# Designing a minibinder for an elapid CARD domain-containing protein

How can a small helical protein cover a surface that mixes greasy side chains with acidic and polar ones? Burying hydrocarbon is favorable, but polar groups that lose their water need new partners. This mostly helical site, on a CARD domain-containing protein from Elapidae, presents both kinds of chemistry.

Target sequence: MWLKYYHYLFILGGSFDDKLSREEMRETILSSMTDGRLNHLLDVLRAQQLLPKADYEMITSYPTLTLRTRALIDTCLSLGEQAAETVVTVLSNYICQKS

Starting binder, 73 residues: PAEAERSRARRQRLLFGLLILFQYYRKRGISAEELAEILKAYVRRYAERTGDEEIAESKERLVDRLVERARRQ

All structures and outcomes here are computed, and none of these binders has been made or assayed.

## Y42F and K59T

What happens when the binder loses a hydroxyl through Y42F and a charge through K59T?

The design ranks far worse and is dropped. Binder Y42 lies against target L12, F16 and D17, while K59 forms salt bridges with target E81 and E85. The variant has no reliable placement. Lost charge pairing may contribute, but the substitutions cannot be separated.

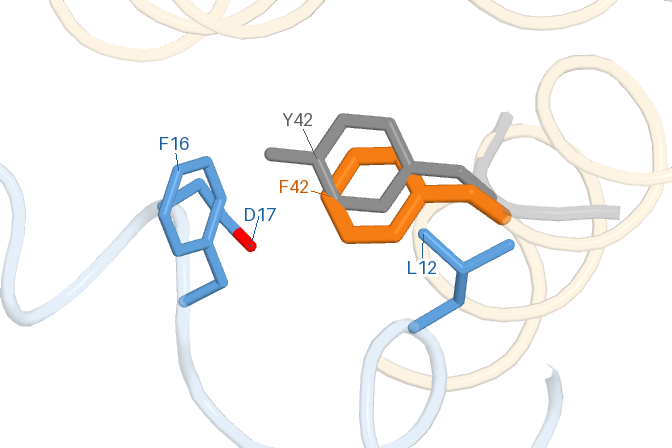
Y42F is overlaid on the earlier pose, with the old side chain gray, the new one orange, and target L12, F16 and D17 blue. Only one of the repeated predictions is pictured each time, with dashes for its possible hydrogen bonds; some don't hold up in repeat predictions, and the text doesn't count them.

## L21Y and R26M

How does the binder fare with L21Y and R26M?

It ranks about the same, so the starting design stays. Binder L21 touches target F16, whereas tyrosine finds no consistent partner. Arginine and methionine at binder position 26 both just graze target I95 and C96, suggesting that both positions are peripheral here.

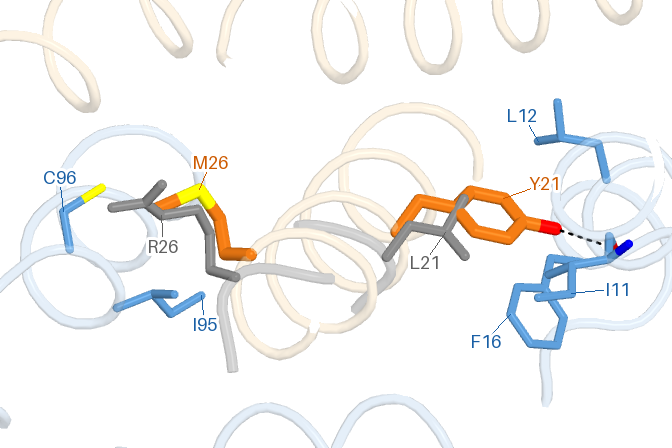
L21Y and R26M appear with target I11, L12, F16, I95 and C96.

## Q23L

What follows when Q23L exchanges a binder amide for hydrocarbon?

Predicted binding is far weaker, and glutamine stays. It hydrogen-bonds to target S31 and rests against I95. Leucine cannot make that bond, which may explain why the variant has no dependable binding position.

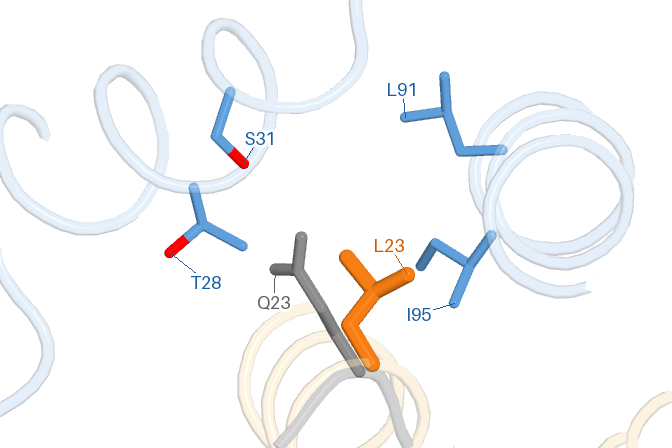
Q23L is overlaid on the earlier pose near target T28, S31, L91 and I95.

## L15A and F16Y

Where do L15A and F16Y leave the binder?

It comes out far behind in the prediction, without a settled pose, and neither is kept. Binder L15 covers target A84 and E85, while binder F16 nestles among target M25, I29, L77, V87 and V88. A hydroxyl may suit that hydrophobic pocket poorly, though either substitution could be responsible.

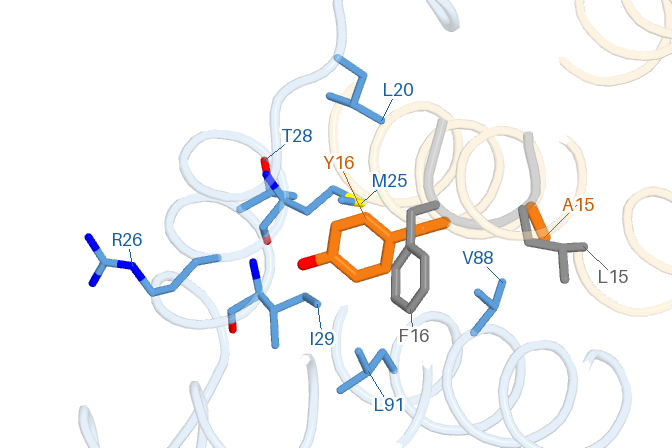
F16Y and L15A are overlaid on the earlier pose near target M25, I29 and V88.

## L66A

What does shortening a side chain on the binder's third helix with L66A do?

The design ranks worse, so leucine remains. Binder L66 contacts target T89, and the alanine variant cannot be placed reliably. Leucine's reach probably helps seat this helix.

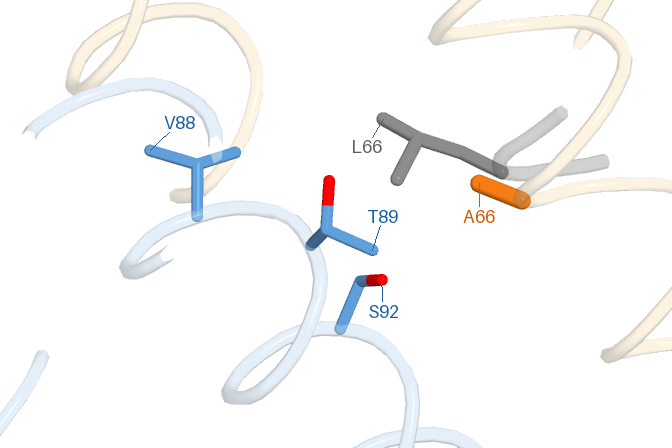
L66A appears with target V88, T89 and S92.

## F16A and I30S

How does a binder carrying F16A and I30S compare?

It is predicted to bind far more weakly and is discarded. Its placement is uncertain. Binder I30, in a loop, has no lasting target contact, so removing the ring from the hydrophobic pocket is the likelier cause, although the pair cannot prove it.

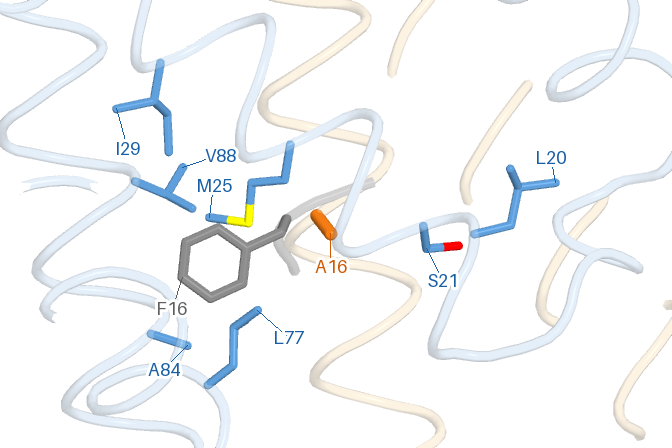
F16A appears with target M25, I29, L77 and V88.

## F16I and A41Y

What is the effect of pairing F16I with A41Y?

The pair ranks far worse and is set aside. Binder A41, on the second helix, only brushes target L12, and no clear complex emerges after the substitutions. Isoleucine may fit phenylalanine's pocket badly, the tyrosine may crowd its neighbors, or both.

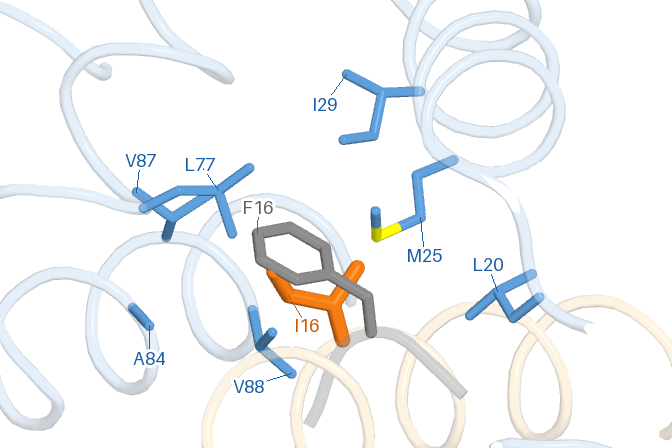
F16I is overlaid on the earlier pose among target M25, I29, L77 and V87.

## F16V

What does F16V do by itself?

This design falls far behind in the prediction, so binder F16 stays. Valine is hydrophobic, yet gives no trustworthy pose. Together with the tyrosine, alanine and isoleucine designs, this suggests that the target pocket favors a large, flat, nonpolar ring.

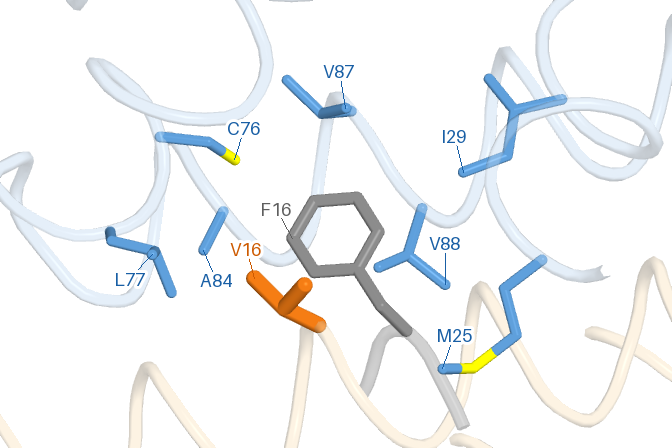
F16V appears with target M25, I29, L77, V87 and V88.

## R8K and L19N

How do R8K and L19N affect the binder?

Far weaker binding is predicted, and neither carries forward. Binder R8 hydrogen-bonds to the backbone of target L77, and binder L19 lies among target V88, L91, S92 and I95. The variant's pose is unresolved. An amide in that largely greasy patch could be costly, as could lysine's shorter reach.

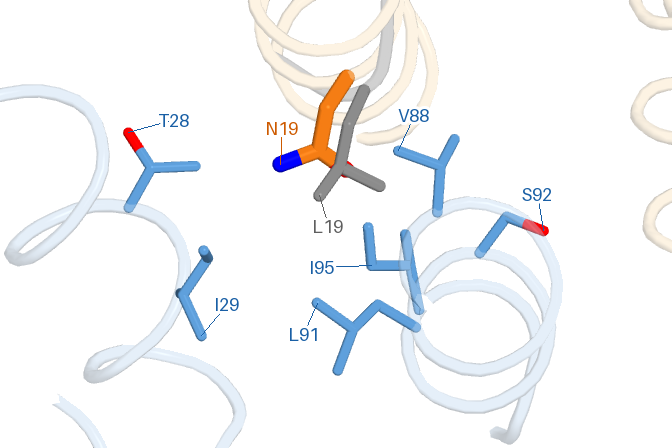
L19N is overlaid on the earlier pose near target V88, L91, S92 and I95.

## G17E and R69I

What comes of combining G17E with R69I?

The design ranks better and becomes the best design so far. Binder G17 hardly reaches target F16, whereas glutamate lies against it. On the third helix, binder R69 contacts target N93, while isoleucine spans S92, N93 and C96. Broader packing plausibly helps, but neither substitution can take sole credit.

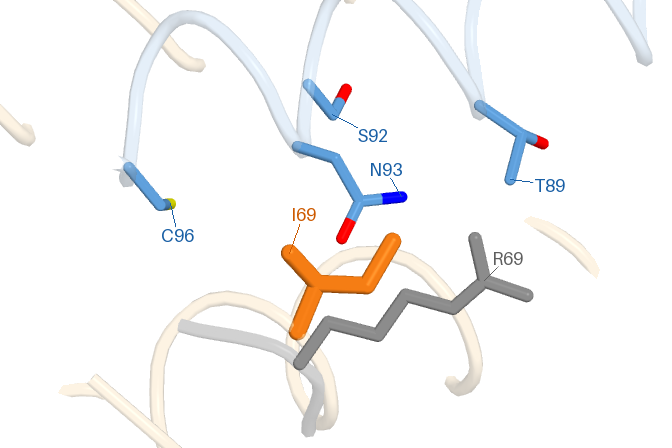
R69I appears with target T89, S92, N93 and C96.

## A70Y

How does this new binder respond to A70Y?

It comes out ahead in the prediction, and the tyrosine is kept. Like alanine, it only skims target C96, so its own contacts do not explain the gain. Elsewhere, binder L19 and L21 gain contact with target S92 and L12 respectively, while binder Y24 leaves target H7 and binder R11 loses its salt bridge to target E81.

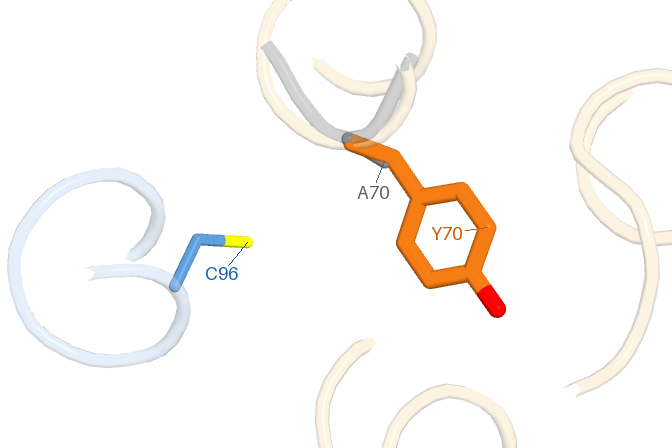
A70Y appears with target C96.

## Q23K

What happens when Q23K adds a charge to the binder's first helix?

The ranking is essentially unchanged, and glutamine stays. Lysine retains the contacts with target T28 and I95 and the hydrogen bond to S31, though not the one to T28. Given the earlier leucine result, bonding to target S31 seems the important feature.

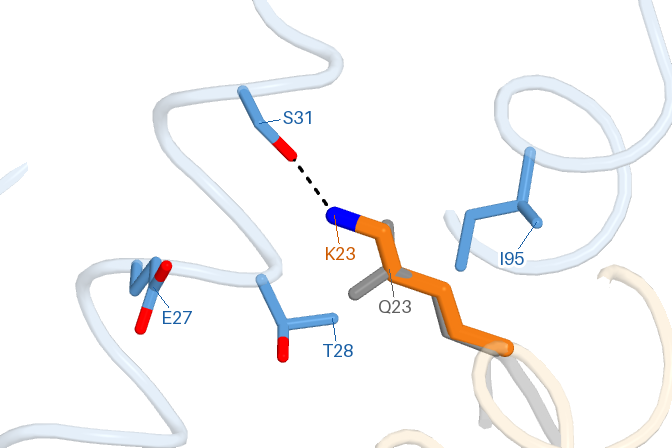
Q23K appears with target E27, T28, S31 and I95.

## I20L and I55A

Where does a design with I20L and I55A rank?

It ranks far worse than the best design so far and is dropped. Binder I20 now contacts target E24 and M25, while binder I55 has no persistent target partner. With the variant's pose uncertain, altered branching at position 20 and a loosened binder fold are both possible causes.

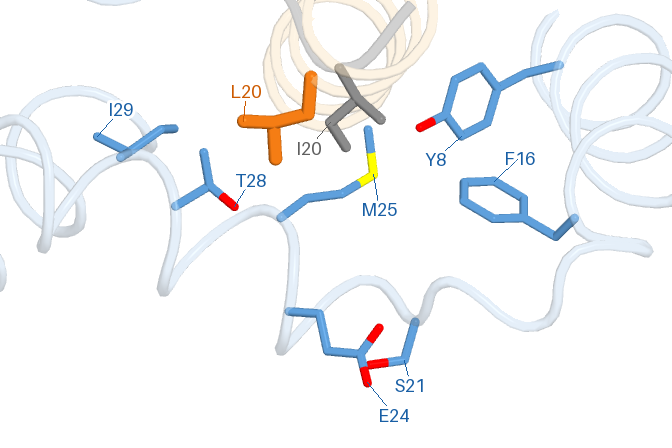
I20L appears with target F16, E24, M25 and T28.

## Q12I and L15A

What results when Q12I accompanies L15A?

The design is predicted to bind more tightly, and both substitutions carry forward. Binder Q12 hydrogen-bonds to the backbone of target L79 and touches A84. Isoleucine gives up that bond but fits against target L77, G80, E81 and A84. Binder A15 loses leucine's packing against target A84 and E85, merely grazing E85 and V88.

The nonpolar packing at position 12 may outweigh these losses, though neither substitution is isolated. Tolerance of L15A here also casts suspicion on F16Y in their earlier pairing.

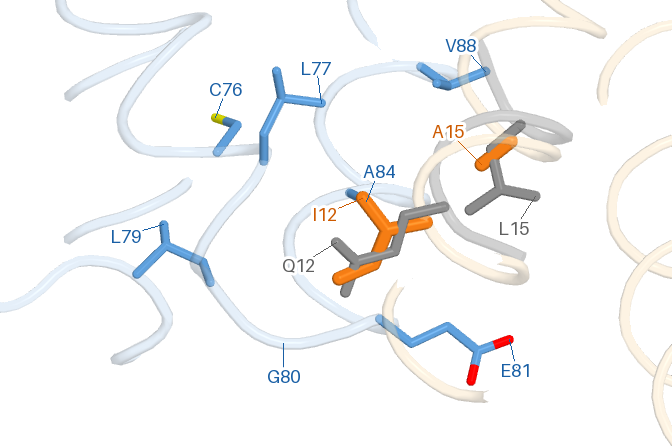
Q12I and L15A appear with target L77, L79, G80, E81, A84 and V88.

## Y24H and S58R

How does the binder do with Y24H and S58R?

It lands far behind in the prediction, lacking a reliable pose, and the pair is dropped. Binder Y24 has no stable target contact at this stage, and binder S58 scarcely reaches target E81 and E85. These contacts leave the loss unexplained.

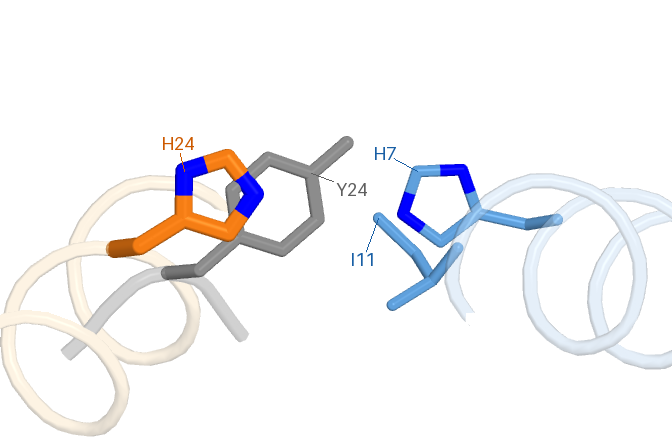
Y24H is overlaid on the earlier pose near target H7 and I11.

## S58R

What does S58R do alone?

It ranks about level with the best design so far and is not adopted. Arginine forms salt bridges with target E81 and E85, but binder I20, L21 and Y42 lose contact with target F16, perhaps offsetting them. The preceding loss therefore seems to involve Y24H, alone or in combination.

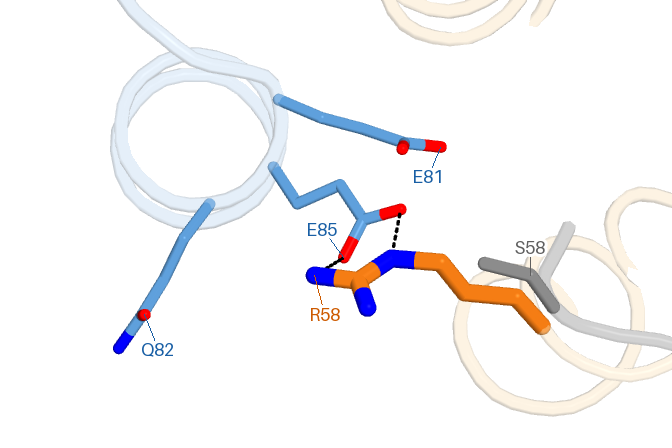
S58R appears with target E81, Q82 and E85.

## What this target wants from a binder

The best design overall carries Q12I, L15A, G17E, R69I and A70Y, and ranks far better than the start.

Final sequence: PAEAERSRARRIRLAFELLILFQYYRKRGISAEELAEILKAYVRRYAERTGDEEIAESKERLVDRLVEIYRRQ

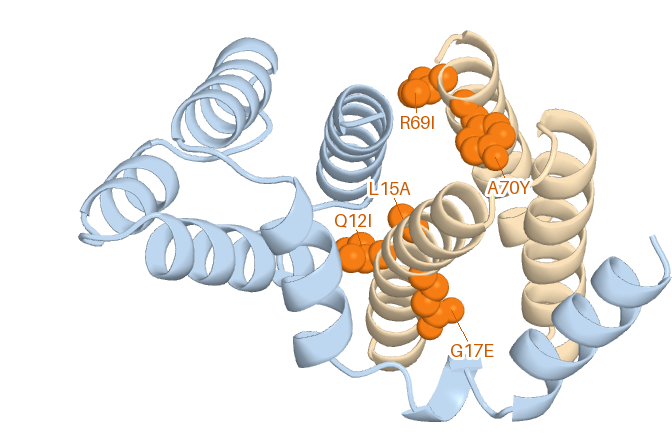
The final complex shows the target in pale blue and the binder in pale orange, with side chains that differ from the start as orange spheres.

The predictions favor a first helix with phenylalanine at binder position 16, filling the pocket around target M25, I29 and L77, and a hydrogen-bond donor such as glutamine or lysine at 23, facing target S31. Nonpolar I12, L19 and I20 extend this binder face, although their evidence comes from paired substitutions.

On the third helix, the favored binder keeps L66 against target V88, sets I69 against target S92, N93 and C96, and carries Y70, whose benefit is unexplained. Binder R11, K59 and R65 pair with the acidic patch at target E81 and E85, and binder R49 with target D17, but another arginine at 58 brings no clear predicted gain.

The predictions argue most directly against shrinking binder F16 or L66 and against making position 23 nonpolar. They also suggest caution with a polar residue at 19 or histidine at 24.